Biochemist: The target is the mitochondrial 10 kDa heat shock protein, the co-chaperonin of Hsp60.

Its sequence is: MAFRGFLPMMNRCLVRRAVAETKTAGGIMLPETSQSKLNIGEVLAIGEGQRVENGSLIPMSVSVGEKVLLPEFGGSEIELEGEKFMLYRDLDFLGKFH

The starting minibinder is: SRERRRLQAALERLIYKYRRRLMAKMTELLAFEDRSLVRALEAFQRGAKEVERRFDEGEKSPEELRRAIAETERKAKELLARMARRIAELQ

Predicted starting complex, target first:
């Protein structure tokens, strides 16, 4: 299913990153050592999966609407209708939230 | 060469196989916020991607490729075992 006219190919997924807010206790900046926020995104569109040499389809491990744990690095940025999103492969996700 | 392509395919299947297993166990652990395991999984995936990139870019000997595949599998098994132990602790 496409999102804003964009359909990811193969094992790619379109993701909206959640923006984490960071508050400093006592007004002190603690950006690197106290930052424990997970990099979370919501899956907005998925590809069909990836064909392997023997013709079998490796199915996607995620579905539209699921929240996933994203790696700190990686992914490609894409802009759709003025809003920024990320493209990941489904094997890039570290886990799913329920 | 045909052997190089075969070894590259073997690496891709290995990464896919273990990534599915690792993701399933990490999903069981997310509620417990084990940052050490999150970082370890991210490091494994980053390392596996780097091995794949070197296959694509480099002219590596078959011996080097076999060694990289074996090392990637060793790391995946160690991380799975680490995750399994953590899950058992939390039950």
């Amino acid at each position: 299913m496409a999102f804003r006219g964009f359909l990811p190919m193969m094992n790619r997924c379109l993701v909206r990153r959640a923006v984490a807010e960071t508050k400093t206790a006592g007004g002190i900046m603690l950006p690197e050592t106290s930052q424990s926020k997970l990099n979370i995104g919501e899956v907005l569109a998925i590809g069909e999966g990836q064909r392997v040499e023997n013709g079998s389809l490796i199915p996607m491990s995620v579905s539209v609407g699921e929240k996933v744990l994203l790696p700190e690095f990686g992914g490609s940025e894409i802009e759709l209708e003025g809003e920024k999103f990320m493209l990941y492969r489904d094997l890039d996700f570290l886990g799913k939230f329920h | 060469s045909r052997e190089r392509r075969r070894l590259q395919a073997a690496l891709e299947r290995l990464i896919y196989k273990y990534r599915r297993r690792l993701m399933a166990k990490m999903t069981e652990l997310l509620a417990f916020e084990d940052r050490s395991l999150v970082r370890a999984l991210e490091a494994f995936q980053r390392g596996a991607k780097e091995v794949e990139r070197r296959f694509d870019e480099g002219e590596k000997s078959p011996e080097e490729l076999r060694r990289a595949i074996a090392e990637t599998e060793r790391k995946a098994k160690e991380l799975l075992a680490r995750m399994a132990r953590r899950i058992a602790e939390l039950q």

Where does it sit?

Structural biologist: Two binder helices lie against target residues 89 to 97 and the nearby strands and loops. All the structures and binding effects here are computed predictions, not measurements. Residues are the binder's unless we call them the target's.

Biochemist: The start is our first working design. L41, in helix 2, rests on target L94. Does L41M disrupt association?

Structural biologist: No, predicted association is about the same, so leucine stays. Methionine cannot be placed reliably, but it may be a similar enough hydrophobic residue to serve.

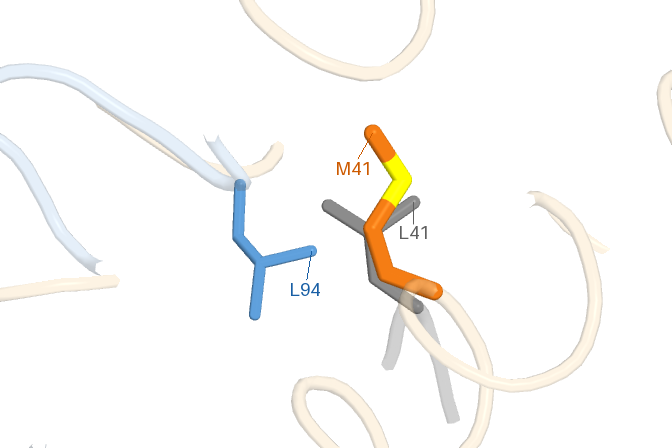
L41M with the old side chain in gray, the new one in orange and target L94 in blue. These views use one predicted model apiece and draw its polar contacts as dashes; the text goes by what most predictions agree on, which may be fewer bonds.

Biochemist: R35, in the loop, lies against target S36 and hydrogen-bonds to its backbone. Is binding preserved with R35K?

Structural biologist: Yes, essentially preserved in the model, and R35 stays. Lysine only grazes target S36, which suggests that the arginine's hydrogen bond contributes little.

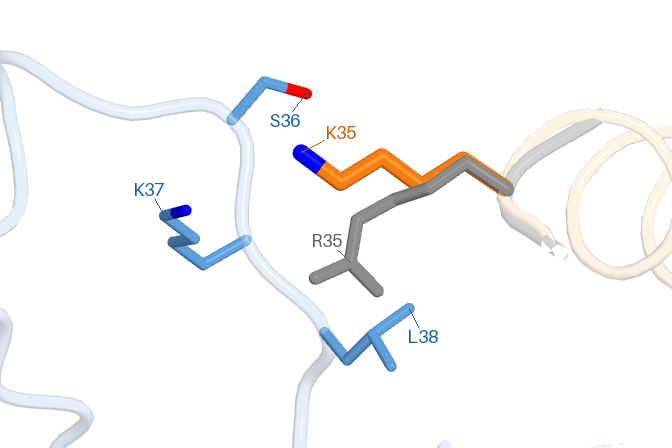
R35K with target S36, K37 and L38.

Biochemist: In helix 1, Y16 touches target I58, and M23 touches target G95 and K96. Suppose I claim that Y16V plus M23D makes a better binder. Do you agree?

Structural biologist: I disagree; it is predicted to bind worse, and neither replacement is kept. The pose is uncertain. Losing the aromatic ring or burying a charge could each hurt, and this round cannot separate them.

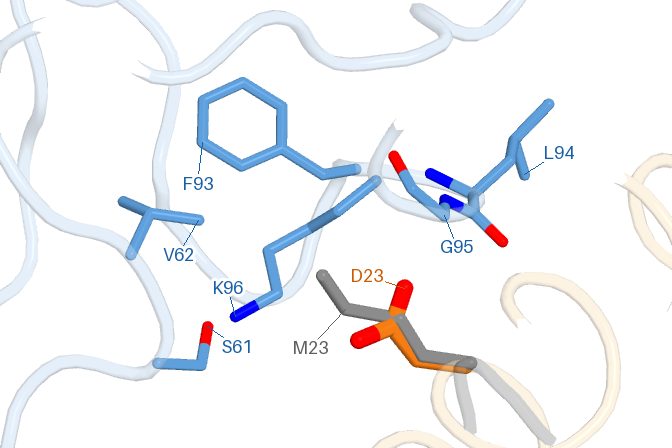
M23D with target S61, G95 and K96.

Biochemist: L30, also in helix 1, sits against target G95, K96 and F97. Which way does affinity move with L30H?

Structural biologist: Downward, by prediction, so leucine stays. There is no dependable pose, but a polar ring probably suits this largely hydrophobic spot poorly.

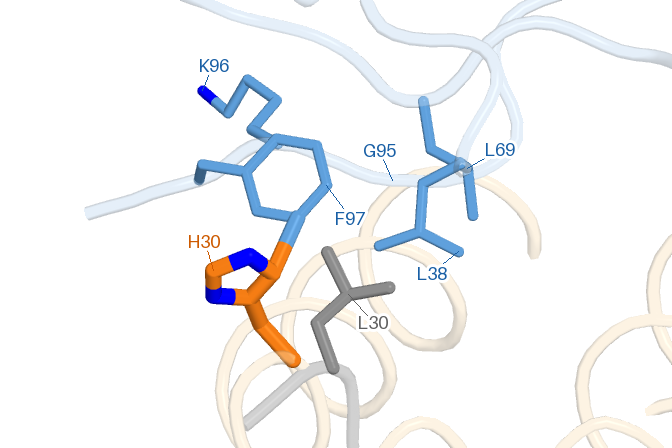
L30H with target L69, G95, K96 and F97.

Biochemist: Q45, in helix 2, hydrogen-bonds to the backbone of target L91 and F93. Is Q45L deleterious?

Structural biologist: No, it brings a large predicted advantage and enters the working design. Leucine packs against target L94, while L30 gains target L69, and E42 and K49 gain target F73. Burying a nonpolar side chain here seems worth more than hydrogen bonds that water could also supply.

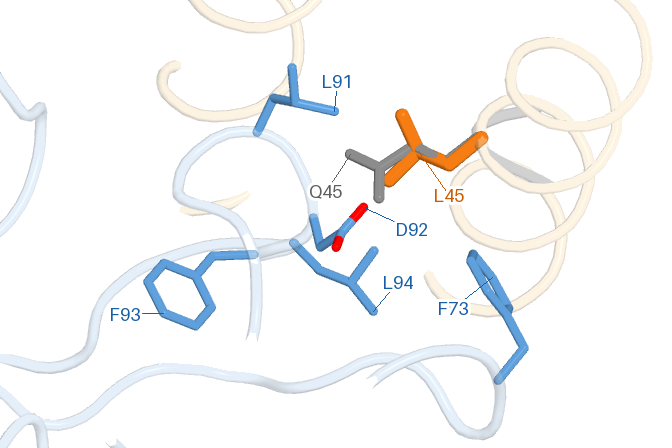
Q45L with target F73, L91, F93 and L94.

Biochemist: K49, one turn along, touches target F73 and forms a salt bridge with target D92, close to target R89. Briefly, K49E and binding?

Structural biologist: No real predicted effect, so lysine stays. Glutamate pairs with target R89 but lies near target D92, apparently trading one attraction and repulsion for another.

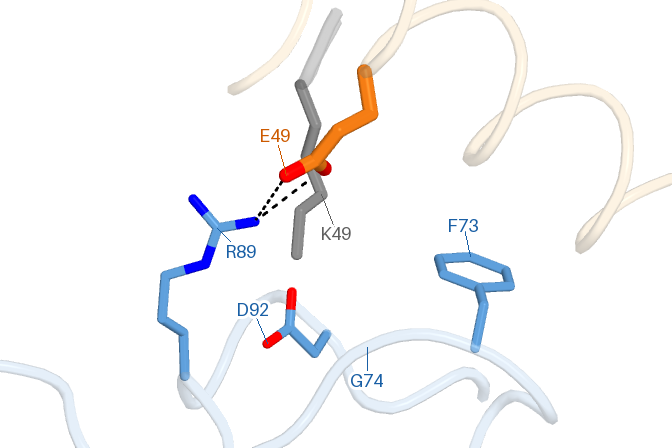
K49E with target F73, R89 and D92.

Biochemist: Back to M23, against target G95 and K96. Does M23Q disrupt association?

Structural biologist: No, modelled association hardly changes, and methionine stays. Glutamine hydrogen-bonds to the backbone of target D90, L91 and F93, while E42 and K49 lose target F73. The polar gains may just offset the lost packing.

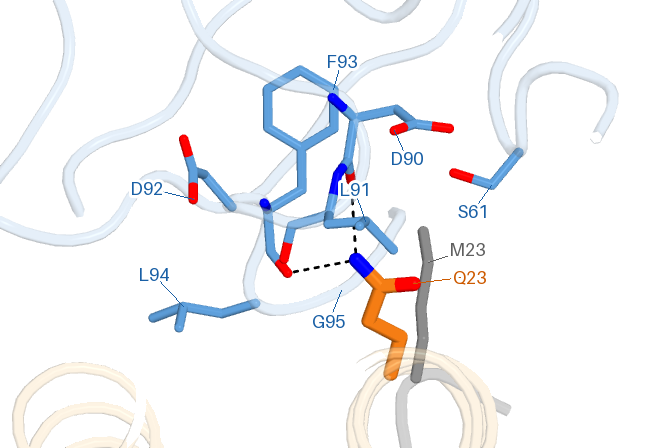
M23Q with target D90, L91 and F93.

Biochemist: L30 now nestles among target L69, G95 and F97. Is binding preserved with L30Y?

Structural biologist: No, predicted binding is greatly reduced, and we keep leucine. No trustworthy pose emerges. Taken with histidine, this suggests a snug hydrophobic space that accepts bulky, polar rings badly.

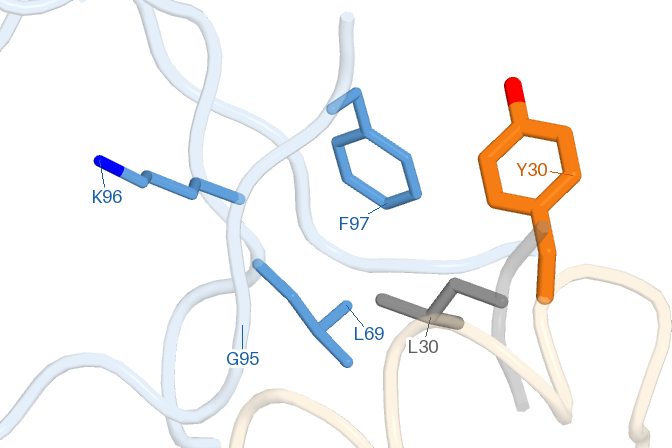
L30Y with target L69, G95 and F97.

Biochemist: M23 still lies on target G95 and K96. My claim is that M23L beats the working design. Agree or disagree?

Structural biologist: Disagree; computed binding is worse, so it is dropped. Leucine meets target L94 and G95, while E42, R46 and K49 lose target F73. Its branched shape may fit less well than the longer, flexible methionine or glutamine.

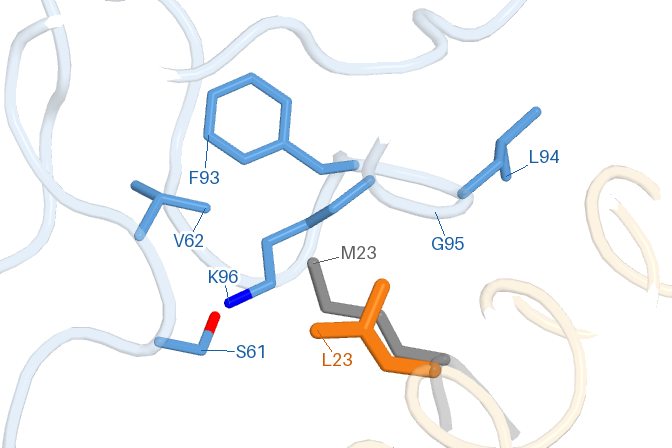
M23L with target L94, G95 and K96.

Biochemist: R19, in helix 1, hydrogen-bonds to target S61, forms a salt bridge with target D90 and leans on target L91. Where does affinity go with R19D?

Structural biologist: Steeply downward in the prediction, so arginine stays. The variant's placement is uncertain, but aspartate would plausibly be repelled by target D90 and D92, and offers target L91 little nonpolar surface.

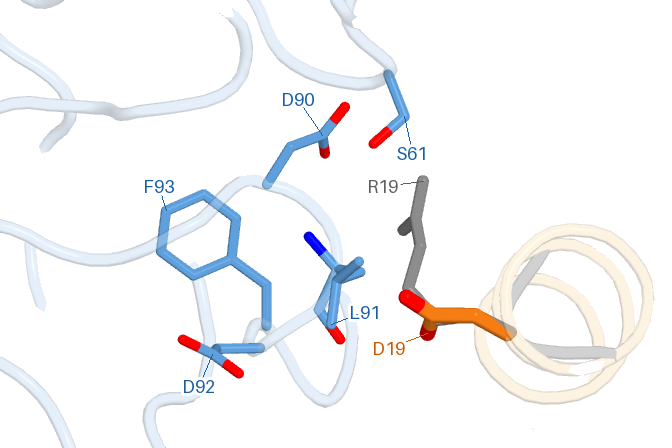
R19D laid onto the earlier design's pose, with target S61, D90, L91 and D92.

Biochemist: E42, in helix 2, lies along target P71, E72 and F73, hydrogen-bonding to that E72's backbone. Is E42H deleterious?

Structural biologist: Yes, strongly so in the model, and glutamate stays. Histidine keeps those neighbours without the hydrogen bond, and R19 loses its packing with target L91. That hardly explains so large a fall; perhaps the rigid ring fits poorly.

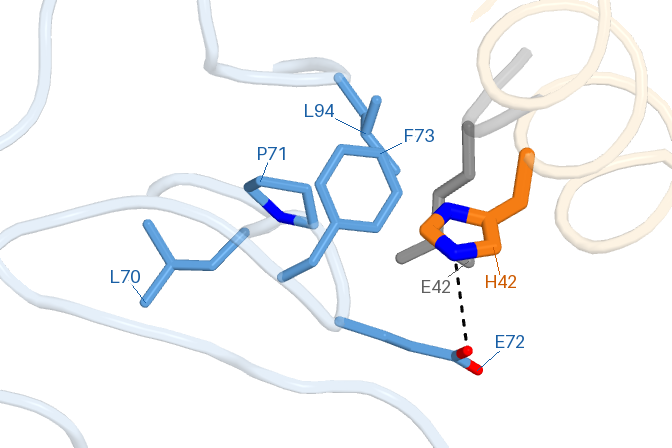
E42H with target P71, E72 and F73.

Biochemist: In the working design, R35 rests on target L38. In brief, what does R35Y do to binding?

Structural biologist: It improves predicted binding and is carried forward. Tyrosine also contacts target L38, and R19 gains a hydrogen bond to the backbone of target F93. An aromatic face probably covers that leucine better than a charged side chain does.

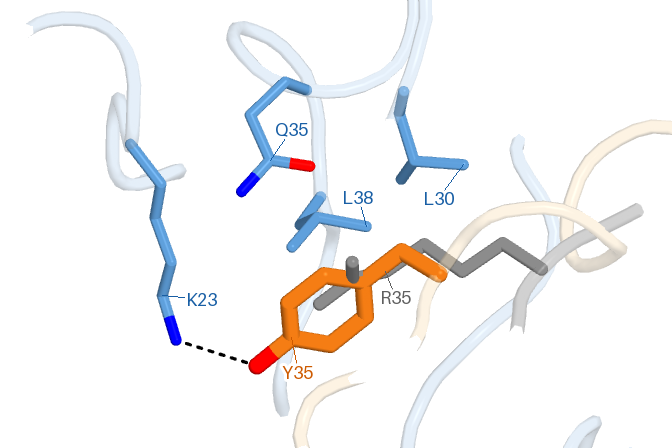
R35Y with the target's Q35 and L38.

Biochemist: With Y35 in place, M23 contacts target F93. Does M23Q disrupt association here?

Structural biologist: No, association is expected to be about equal, so methionine remains. Glutamine again bonds to the backbone of target D90, L91 and F93, while E42 and L45 lose target F73. It looks like another even trade.

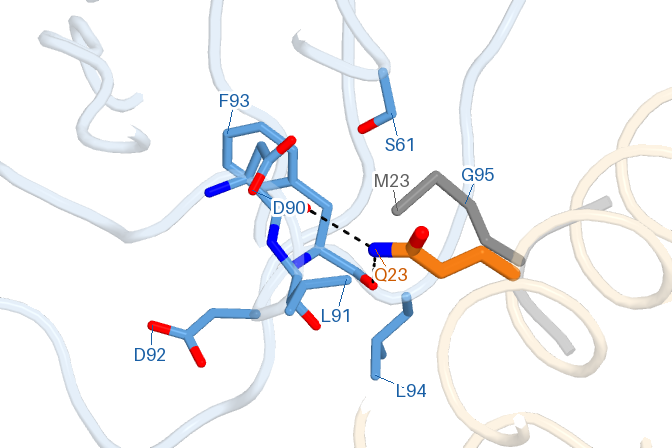
M23Q with target D90, L91 and F93.

Biochemist: I15, in helix 1, has no steady target contact, and M23 still touches target F93. Is binding preserved with I15Q and M23Q together?

Structural biologist: Preserved and improved, by prediction, and both join the working design. Q15 brushes target L91, Q23 bonds to the backbone of target D90 and F93, and Y16 gains target N11 and Q50. Since M23Q alone is neutral, I15Q appears to make the difference, by itself or with Q23. Its faint contact does not explain why.

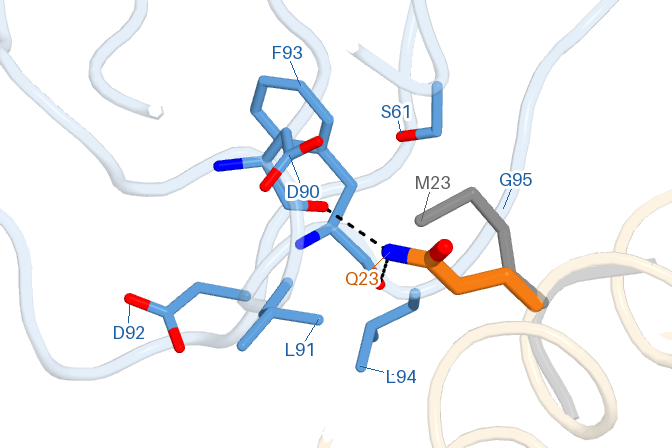
M23Q with target D90, L91 and F93.

Biochemist: R19 now touches target L91 and pairs with target D92, but sits near target R89. Say I claim that R19I binds better. Agreed?

Structural biologist: Agreed, it is predicted to bind better, and we keep it. Isoleucine only skims target L91, but R5 reaches target E53, and E12 reaches target V52 and E53. An uncharged residue may avoid repulsion in this patch of mixed charges and let the start of helix 1 settle.

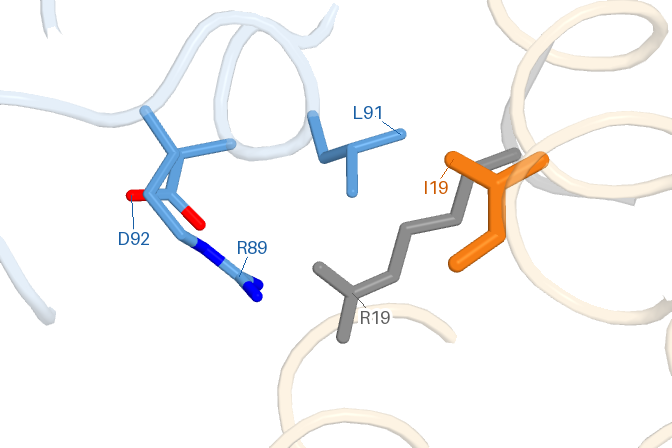
R19I with target R89, L91 and D92.

Biochemist: E42 contacts target P71, E72, F73 and L94, keeping its backbone hydrogen bond despite the like charge of target E72. Which way does affinity move with E42R?

Structural biologist: Predicted affinity stays put, so glutamate remains. Arginine only grazes target K37, E72 and L94, while I19 and L45 gain packing. Neither the negative charge nor the hydrogen bond seems essential, which points to shape as histidine's problem.

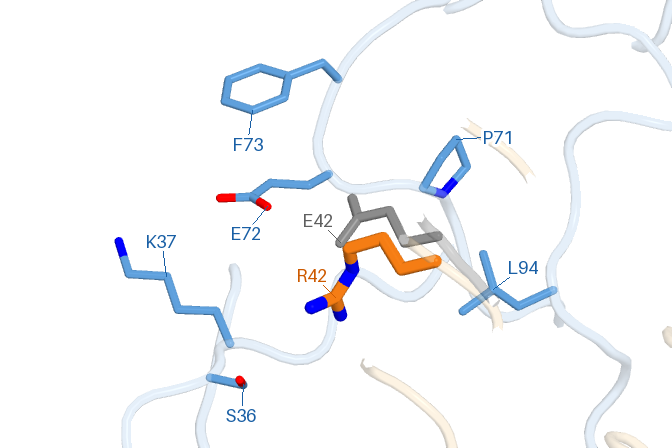
E42R with target K37, E72 and L94.

Biochemist: L45 now makes only light contact with target F73 and target residues 91 to 94. Is L45I deleterious?

Structural biologist: No, it is computed to be neutral, and leucine stays. Isoleucine settles against target F73, so either aliphatic shape seems to serve.

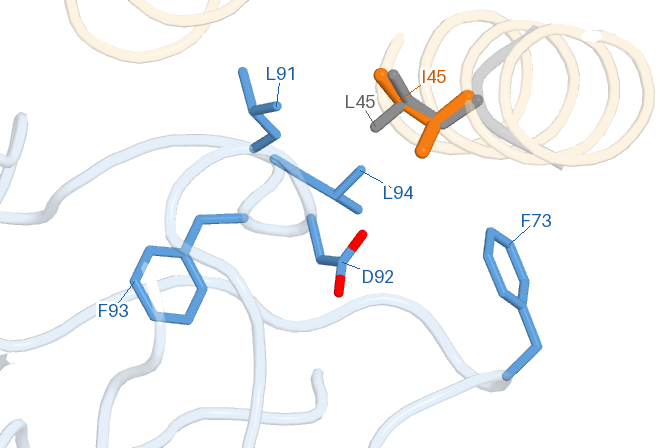
L45I with target F73 and L94.

Biochemist: Which design is best overall?

Structural biologist: The one carrying I15Q, R19I, Q45L, R35Y and M23Q. It is predicted to bind far better than the start, with a confidently modelled interface.

Its sequence is: SRERRRLQAALERLQYKYIRRLQAKMTELLAFEDYSLVRALEAFLRGAKEVERRFDEGEKSPEELRRAIAETERKAKELLARMARRIAELQ

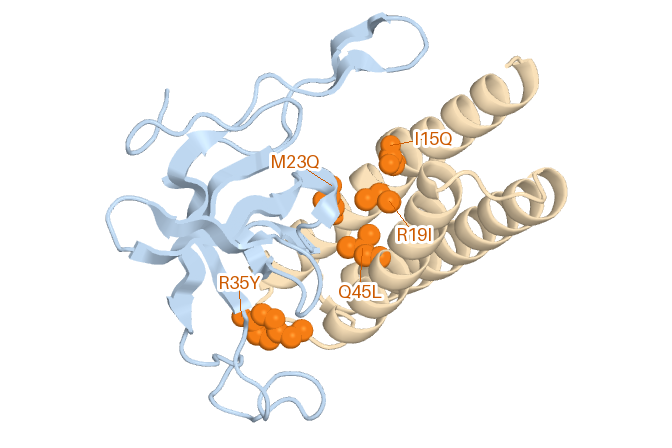
The whole final complex, with the target pale blue, the binder pale orange and side chains that differ from the start as orange spheres.

Biochemist: So what does this target want from a binder?

Structural biologist: The predictions favor a hydrophobic centre: leucine at 30 against target L69, G95 and F97, leucine or isoleucine at 45 near target F73 and L94, and leucine or methionine at 41. Around it, they favor tyrosine at 35 over target L38, uncharged isoleucine at 19, and glutamine at 15 alongside a glutamine at 23 that bonds to the target's backbone. Y16 covers target Q50, V52, I58 and L91, though no round isolates its contribution.

Positions 42 and 49 tolerate long side chains of either charge. The predictions argue against histidine or tyrosine at 30, aspartate at 19, histidine at 42, leucine at 23, and Y16V combined with M23D.